# Antibody Fv variants against AF_2093

The target was the uncharacterized protein AF_2093 from Archaeoglobus fulgidus.

Target sequence: MDVEIVEELSKMLAGRKAVTEEEIRRKAIRCALKIMGARLVGIDAELIEDVTCSLIDCPITLKSLHFSEKVKIGDVLFYHPHVIKPEKEDFEQAYFEYKQSKKFLDAFDIMREVTDRFFEGYEAEGRYMRKYTKDGRNYYAFFSTIDDTFEDVDIHLRMVDEVDGDYVVIVPTENELNPFLKFFKQYSEDAKRAGLKIWVVNPDEKTIDPFIGYPKDFRLLKGFKN

Starting Fv, numbered sequentially along each chain: VH: EVQLVESGGGLVKPGGSLRLSCAASGFTFSFYWMSWVRQAPGKGLEWVGRIKSKEDGGTTDYAAPVKGRFTISRDDSKNTLYLQMNSLKTEDTAVYYCTTGYDYLRGWPLDYWGQGTLVTVSS VL: DIVMTQSPDSLAVSLGERATINCKSSQSVLYSSDNKNYLAWYQQKPGQPPKLLMYWASTLESGVPDRFSGSGSGAEFTLTISSLQAEDVAIYYCQQYYSTYTFGGGTKVEIK

Predicted structure:
């Protein structure tokens, strides 16, 4: 399980000469979804921590990337492979990914809080994919960003059919609308046809709104009034 | 290709002022801390000062001989580093180099250097 | 400030022979948290800006010939050119980057 996720994460990061722990953690969660699907509900924070550490400190497979060297530039700690000196472009790419990753990780607990409130009265289980159950009805919420959801759309489309219940991707607001418009233009019809739901949390206002798709249970529609 | 091109050097009288510029290209200027290093004719290298990136607070540090007289600034929109030199002395006569530098735990070596610009302080 | 002292001030070496340059810092530049020596070597040819040769005391910068090597730890360091070539005639500077920057006085290397 850990080995498969570490190897998939290493493929995702192939060719990178500089990364941050935040990027590794964000992408580890995405790889865990790809490998485990709905079983991700049963995974605690220590698995993602262990996967992250295996790329930085203690490789658990020969196919793993190993970012053993540290570079602090400003307040950001970068990691790079031994004996490789990253170039400025490598740090620029890593910094771009860091900003996305930090925004997601900082918003994660708020997104979970807002989603728990939306599903008030449901039993909740899981961290990175959160299962909400009431009266035999299940909703599976996966926390991501709209840009990552764009890249992973085929995985999310499969998840709609694979979970026992409804599948929804929860994403935070962005500073600009362009990522949402890009997703809408390219994938909105496919997502609607497949039943993929994408809901947007504003972490500052603590609101949740549908971007794609509504819950089947019309009683939940009241939760979008904020 | 990384390029650092200094300009603004010349002859100035003691007590005078001069402003040096360094045009940067081939890398993301706003990401890096920048330094000035000088070399008097026939002498060794001397670090003058540094400015941090805006994200790291944009603060400056100076070597003791120039503190209070020199001011480093940057304009990230123009990819340009500046050195304002006031109250110039004859011992400030040197070739001034623009260099890249940033913090890796304790520091990082000066990777890239411009060709330098000559400042001559003479009566 | 960390004072860097180089020796000798100048060195004449026959083509193909070994050149050795010493550098001493007034305090250790080994950082215990990462076990790295924050020491660099630069080469400066006449009329040119300095060029970074190596960092972390012994790590060669990209494109630097393997006849250049660095050794030492803590406060004492050595730059070695195993077989001097004509293009190696230059002034060599050591530099600490443990706390701001301080350069050694330089060592001029010439062909004997």
């Amino acid at each position: 399980m850990d080995v498969e996720i570490v190897e998939e994460l290493s493929k995702m990061l192939a060719g990178r000469k500089a990364v941050t722990e935040e990027e590794i953690r964000r992408k580890a969660i995405r790889c865990a979804l790809k490998i485990m699907g709905a079983r991700l509900v049963g995974i605690d924070a220590e698995l993602i921590e262990d996967v992250t550490c295996s790329l930085i400190d203690c490789p658990i497979t020969l196919k793993s990337l190993h970012f053993s060297e540290k570079v602090k530039i400003g307040d950001v700690l970068f990691y790079h492979p031994h004996v490789i000196k990253p170039e400025k472009e490598d740090f620029e790419q890593a910094y771009f990914e860091y900003k996305q990753s930090k925004k997601f990780l900082d918003a994660f607990d708020i997104m979970r809080e807002v989603t728990d409130r939306f599903f008030e009265g449901y039993e909740a289980e899981g961290r990175y994919m959160r299962k909400y159950t009431k009266d035999g009805r299940n909703y599976y919420a996966f926390f991501s960003t709209i840009d990552d959801t764009f890249e992973d759309v085929d995985i999310h489309l499969r998840m709609v059919d694979e979970v026992d219940g409804d599948y929804v991707v929860i994403v935070p607001t962005e500073n600009e609308l362009n990522p949402f418009l890009k997703f809408f233009k390219q994938y909105s019809e496919d997502a609607k046809r497949a039943g993929l739901k994408i809901w947007v949390v504003n972490p500052d206002e603590k609101t949740i709104d549908p971007f794609i798709g509504y819950p089947k249970d019309f009683r939940l529609l009241k939760g979008f009034k904020n | 290709e990384v390029q650092l091109v200094e300009s603004g050097g010349g002859l100035v009288k003691p007590g005078g002022s001069l402003r040096l510029s360094c045009a940067a290209s081939g890398f993301t200027f706003s990401f890096y801390w920048m330094s000035w290093v000088r070399q008097a004719p026939g002498k060794g290298l001397e670090w003058v000062g540094r400015i941090k990136s805006k994200e790291d607070g944009g603060t400056t540090d100076y070597a003791a001989p120039v503190k209070g007289r020199f001011t480093i600034s940057r304009d990230d929109s123009k990819n340009t580093l500046y050195l304002q030199m006031n109250s110039l002395k004859t011992e400030d006569t040197a070739v001034y180099y623009c260099t890249t530098g940033y913090d890796y735990l304790r520091g990082w070596p000066l990777d890239y250097w411009g060709q330098g610009t000559l400042v001559t302080v003479s009566s | 400030d960390i004072v860097m002292t180089q020796s000798p001030d100048s060195l004449a070496v026959s083509l193909g022979e070994r050149a050795t340059i010493n550098c001493k810092s007034s305090q250790s530049v080994l950082y215990s948290s990462d076990n790295k020596n924050y020491l660099a070597w630069y080469q400066q040819k006449p009329g040119q800006p300095p060029k970074l040769l190596m960092y972390w005391a012994s790590t060669l910068e990209s494109g630097v010939p393997d006849r250049f090597s660095g050794s030492g730890s803590g406060a004492e360091f050595t730059l070695t050119i195993s077989s001097l070539q004509a293009e190696d005639v230059a002034i060599y500077y050591c530099q600490q980057y443990y706390s701001t920057y301080t350069f050694g006085g330089g060592t001029k290397v010439e062909i004997k």

All structures were computed rather than measured, so every effect on binding is a prediction.

## 1. Heavy T100R and Y104F

Both substitutions lay in CDR-H3, where the old contacts were unknown because the starting design could not be placed reliably on the target. The predicted interaction benefited greatly, and this variant became the best design so far.

Heavy F104 nestled against target I73, F91, E92 and Y95, a largely nonpolar patch that may suit a ring without a hydroxyl. Heavy R100 sat near the similarly charged target K88, hardly an obvious advantage. Neither substitution could be credited alone.

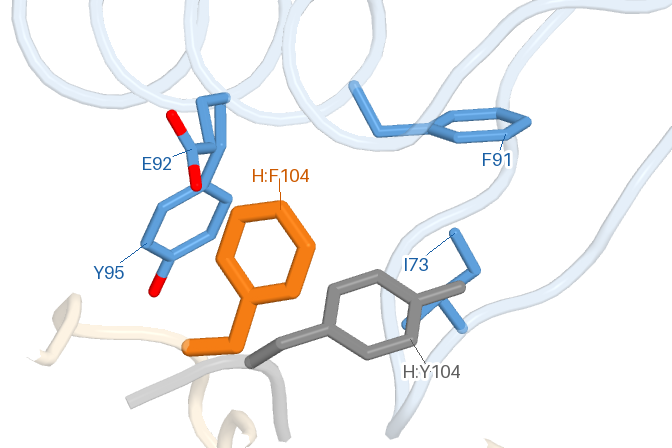
Heavy Y104F, with the old binder overlaid on the new pose, the old side chain in gray, the new in orange, and target I73, F91, E92 and Y95 in blue. Here and below, any dashes link polar atoms that lie close in one sampled model; the text counts only contacts that most of the models share.

## 2. Heavy R100T, Y102W and L105S

In CDR-H3, heavy R100 had been near target K88, and heavy L105 had rested against target D75. Heavy Y102 had touched target E92 and Y95, hydrogen-bonding to the E92 backbone. The predicted binding verdict was probably unfavorable, and the substitutions were dropped.

Heavy S105 formed hydrogen bonds with target D75 and Y95, while heavy T100 made no lasting contact. Heavy W102 kept only target Y95, so losing the grip on target E92 may have outweighed the relief of nearby charge repulsion.

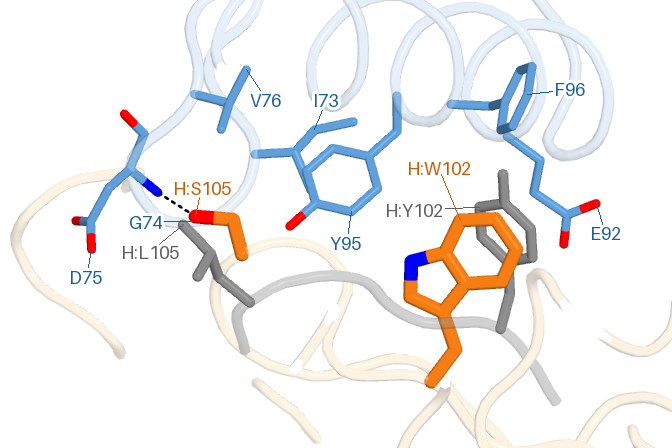
Heavy L105S and Y102W with target I73 to V76, E92, Y95 and F96.

## 3. Heavy R106Q and W108L, light E61K

In CDR-H3, heavy R106 had grazed target G74, while heavy W108 had lain against target K88 and E92, hydrogen-bonding to the latter. Light E61 in CDR-L2 had formed a salt bridge with target K88, close to target E89. With these substitutions included, the binder was predicted to fall far short of the best design so far, and they were discarded.

No reliable pose remained. Removing a large ring and reversing a charge beside target K88 plausibly disrupted that part of the interface.

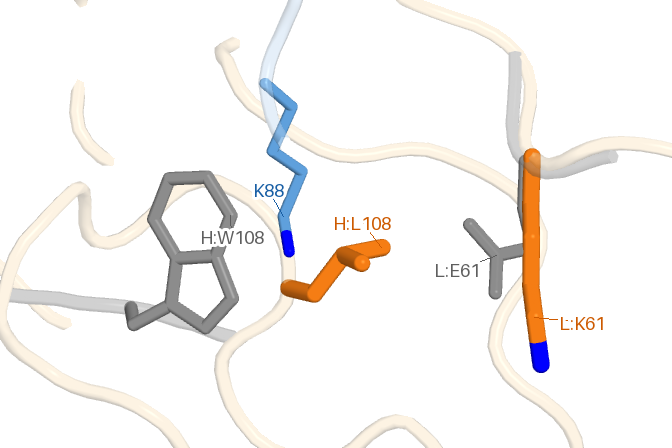
Heavy W108L and light E61K with target K88, the old binder overlaid on the new pose.

## 4. Heavy D103W, light K36M

Heavy D103 in CDR-H3 had formed a salt bridge with target K99, and light K36 in CDR-L1 had leaned on target I73. Set against the best design so far, the variant showed far inferior predicted binding and was rejected.

Its placement was too uncertain to assign contacts. A lost charge pair or the bulk of tryptophan could have been responsible, as could the light-chain change.

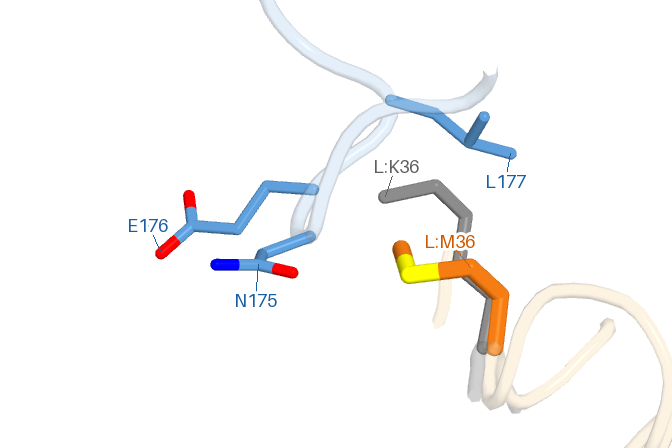
Light K36M with target N175, E176 and L177, the old binder overlaid on the new pose.

## 5. Heavy S30R and L105T, light N35E and S62K

Heavy L105 had touched target D75, and light S62 in CDR-L2 had brushed target E87. Heavy S30 in CDR-H1 and light N35 in CDR-L1 had lacked stable contacts. The modeled interaction benefited, and all four substitutions were carried forward.

Heavy T105 hydrogen-bonded to the target I73 backbone and packed against target V76 and Y95. Salt bridges joined light K62 to target E87 and heavy R100 to target E92, while heavy R30 and light E35 remained unengaged. Better polar pairing was a likely reason, although no substitution was isolated.

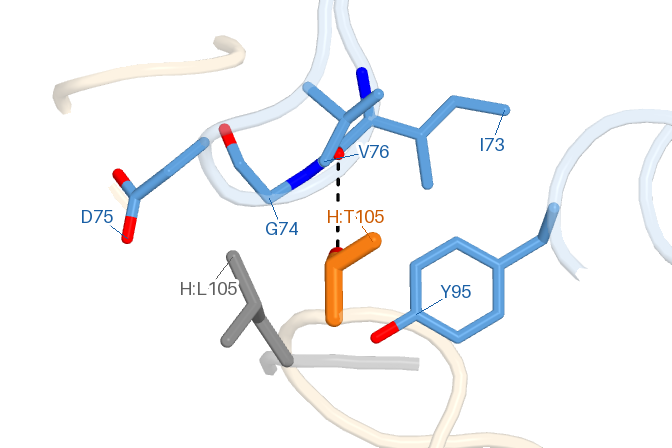
Heavy L105T with target I73 to V76 and Y95.

## 6. Light K36R and T59E

Light K36 had contacted target I73, whereas light T59 in CDR-L2 had no regular partner. For this pair, the computed binding verdict was neutral, and neither was kept.

Light R36 hydrogen-bonded to the target K72 backbone, and light E59 formed a salt bridge with target K85. Losses elsewhere may have offset these gains, including the bridge from heavy R100 to target E92.

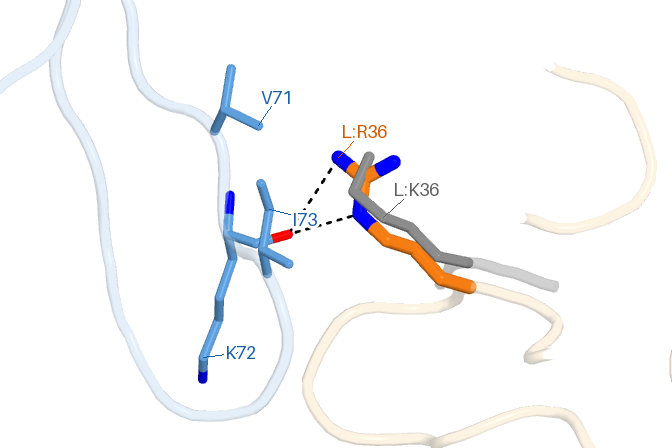
Light K36R with target V71, K72 and I73.

## 7. Heavy E55A, light Y55D

Heavy E55 in CDR-H2 had only skimmed target K99 and N175, while the framework residue light Y55 had rested on target K88. With both substitutions present, the binder was expected to underperform the best design so far, and they were set aside.

Heavy A55 hydrogen-bonded to target N175 through its backbone. Light D55 found no stable partner, despite a charge complementary to target K88. Lost aromatic packing may have mattered, as may the loss of polar contacts from heavy Y32 and R100 to target E92.

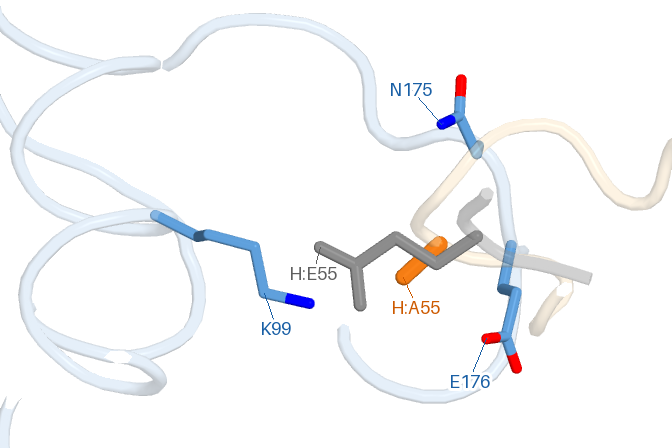
Heavy E55A with target K99, N175 and E176.

## 8. Heavy T105S and R106Y

Heavy T105 had hydrogen-bonded to the target I73 backbone and touched target V76 and Y95, while heavy R106 had lain against target G74. The predicted interaction was essentially unaffected, and the pair was not retained.

Heavy S105 touched target G74, hydrogen-bonded to the target D75 backbone, and bonded to target Y95 through its own backbone. Heavy Y106 scarcely reached target G74. The exchange of contacts appeared roughly even.

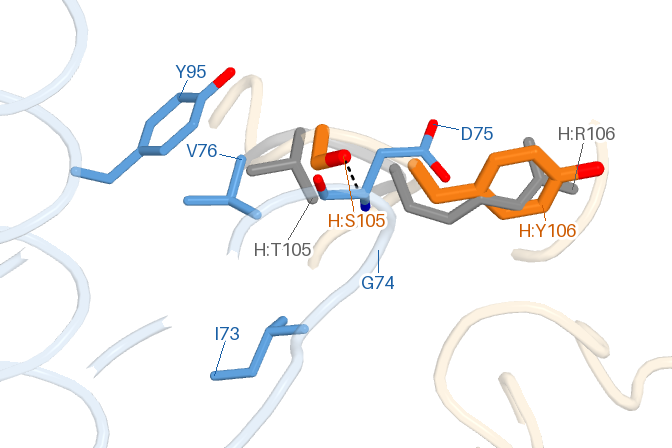
Heavy T105S and R106Y with target I73 to V76 and Y95.

## 9. Heavy F31Y and T105S

Heavy F31 in CDR-H1 had packed against target F96, and heavy T105 had engaged target I73, V76 and Y95. Compared with the best design so far, the variant had superior predicted binding, and both substitutions were adopted.

Heavy Y31 stayed on target F96, and heavy S105 again hydrogen-bonded with target D75 and Y95. Heavy E55 gained hydrogen bonds to target Q100 and N175. The neutral result of variant 8 hinted at a role for the tyrosine, but the accompanying R106Y there prevented a clean comparison.

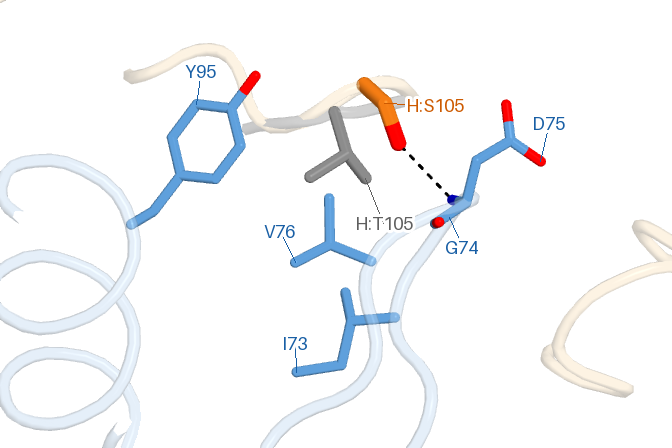
Heavy T105S with target I73 to V76 and Y95.

## 10. Light T59E

Light T59, which had made no persistent contact, was changed alone. The modeled binding verdict was neutral, and threonine stayed.

Light E59 again paired with target K85. Heavy Y102 and D103 gained contacts, but heavy S105 lost its hydrogen bonds. A salt bridge may have added little here because both charges could otherwise interact with water.

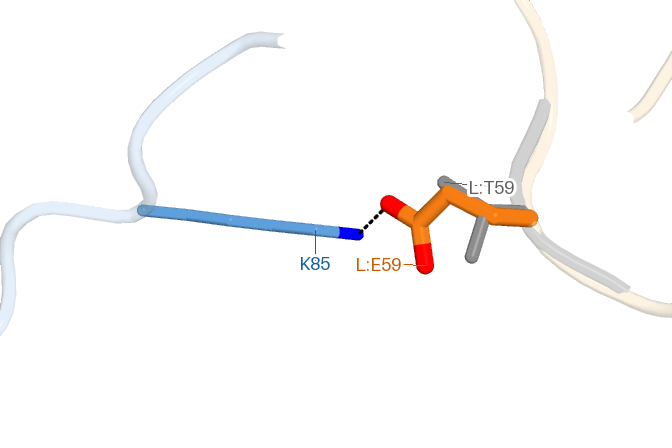
Light T59E with target K85.

## 11. Heavy E55Y and G101D, light T59E

Heavy E55 had hydrogen-bonded to target Q100 and, through its backbone, to target N175. Heavy G101 in CDR-H3 and light T59 had no stable partners. Carrying these substitutions, the binder was predicted to trail the best design so far, and none was kept.

Heavy Y55 traded those bonds for packing against target F96, light E59 bridged to target K85, and heavy D101 remained unengaged. Heavy Y102 lost its packing with target Y95, and heavy F104 with target F91, suggesting that replacing glycine had disturbed the loop.

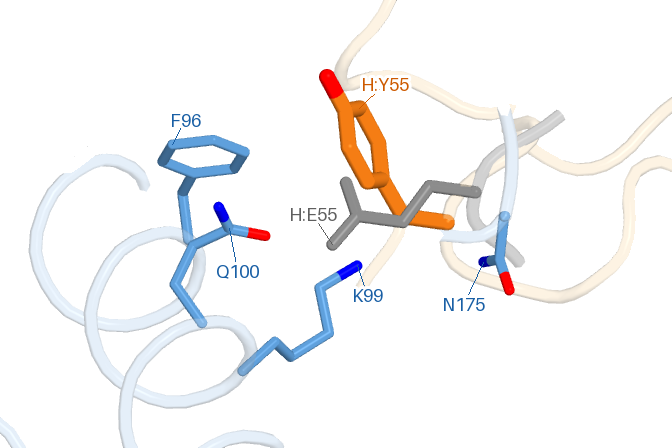
Heavy E55Y with target F96, K99, Q100 and N175.

## 12. Heavy S105H

Heavy S105 had made hydrogen bonds with target D75 and Y95. The computed interaction was largely unaffected, so serine remained.

Heavy H105 packed against target G74 and D75 and hydrogen-bonded with target D75 and Y95, while polar contacts around CDR-H2 were reshuffled. The position apparently tolerated a larger side chain that kept the same partners.

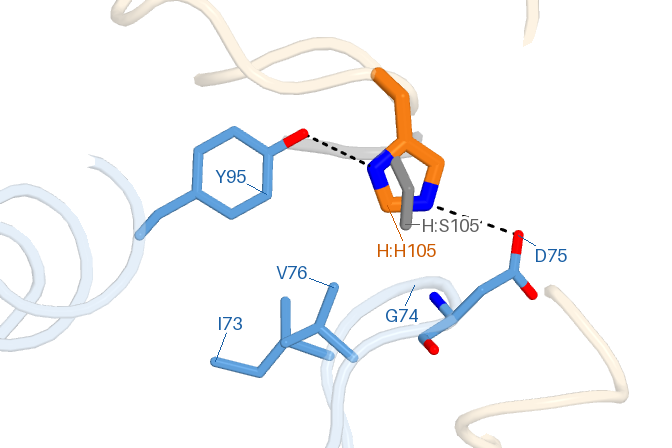
Heavy S105H with target I73 to V76 and Y95.

## 13. Heavy Y31F and G107A

Heavy Y31 had rested on target F96, and heavy G107 in CDR-H3 had made no sustained contact. The predicted binding verdict on this pair was unfavorable, and it was dropped.

Heavy F31 still touched target F96, heavy A107 gained no partner, and heavy E55 lost its hydrogen bond to target Q100. The contacts explained little; either the missing hydroxyl or a more restricted loop could have been the cause.

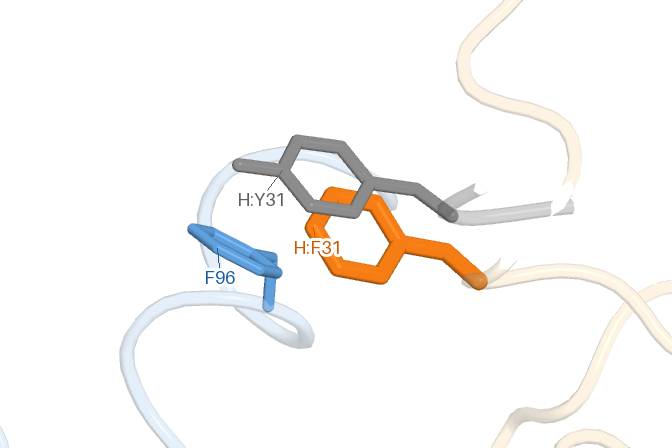
Heavy Y31F with target F96.

## 14. Heavy E55Q and G101D, light T59E

Heavy E55 had bonded to target Q100 and N175, while heavy G101 and light T59 had been unengaged. Beside the best design so far, the variant's modeled binding was inferior, and it was not adopted.

Heavy Q55 kept only the backbone bond to target N175, light E59 paired with target K85, and heavy D101 found no partner. Heavy Y102 again slipped off target Y95, and heavy F104 left target F78. Heavy G101D was a shared suspect with variant 11, although both variants also replaced heavy E55.

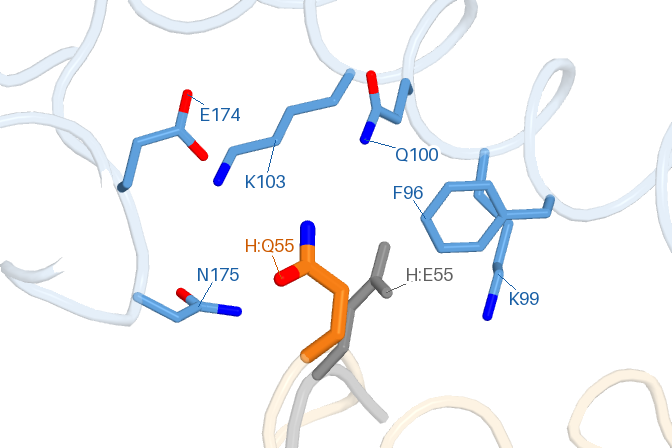
Heavy E55Q with target F96, K99, Q100, K103, E174 and N175.

## The resulting design and what the target favored

Variant 9 was the best overall, carrying heavy S30R, F31Y, T100R, Y104F and L105S with light N35E and S62K. Its predicted binding was far better than the starting design's, and its interface was modeled with moderate confidence.

Final sequence: VH: EVQLVESGGGLVKPGGSLRLSCAASGFTFRYYWMSWVRQAPGKGLEWVGRIKSKEDGGTTDYAAPVKGRFTISRDDSKNTLYLQMNSLKTEDTAVYYCTRGYDFSRGWPLDYWGQGTLVTVSS VL: DIVMTQSPDSLAVSLGERATINCKSSQSVLYSSDEKNYLAWYQQKPGQPPKLLMYWASTLEKGVPDRFSGSGSGAEFTLTISSLQAEDVAIYYCQQYYSTYTFGGGTKVEIK

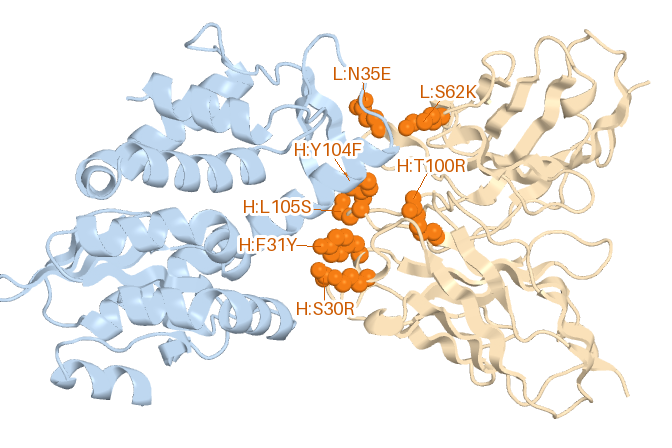
The final complex, with the target in pale blue, the binder in pale orange, and side chains that differ from the start as orange spheres.

The predictions favored an aromatic center: heavy F104 against target I73, F78, F91 and Y95, heavy Y102 and W108 around target E92, heavy Y31 on target F96, and light Y55 on target K88. The target's K72 to D75 stretch suited hydrogen-bonding partners, supplied by light Y31, S33, D34 and Y38 and by serine or histidine at heavy 105. Complementary charges surrounded these contacts, with light E61 at target K88, light K62 at target E87, and heavy D56 at target K99.

The predictions disfavored variants that removed the rings at heavy 108 or light 55, reversed the charge of light E61, put tryptophan at heavy 103, or replaced heavy E55, G101 or G107, though each of these changes came with others. An added salt bridge to target K85 brought no predicted gain, so preserving the aromatic packing and the shape of CDR-H3 appeared more valuable than extending the interface there.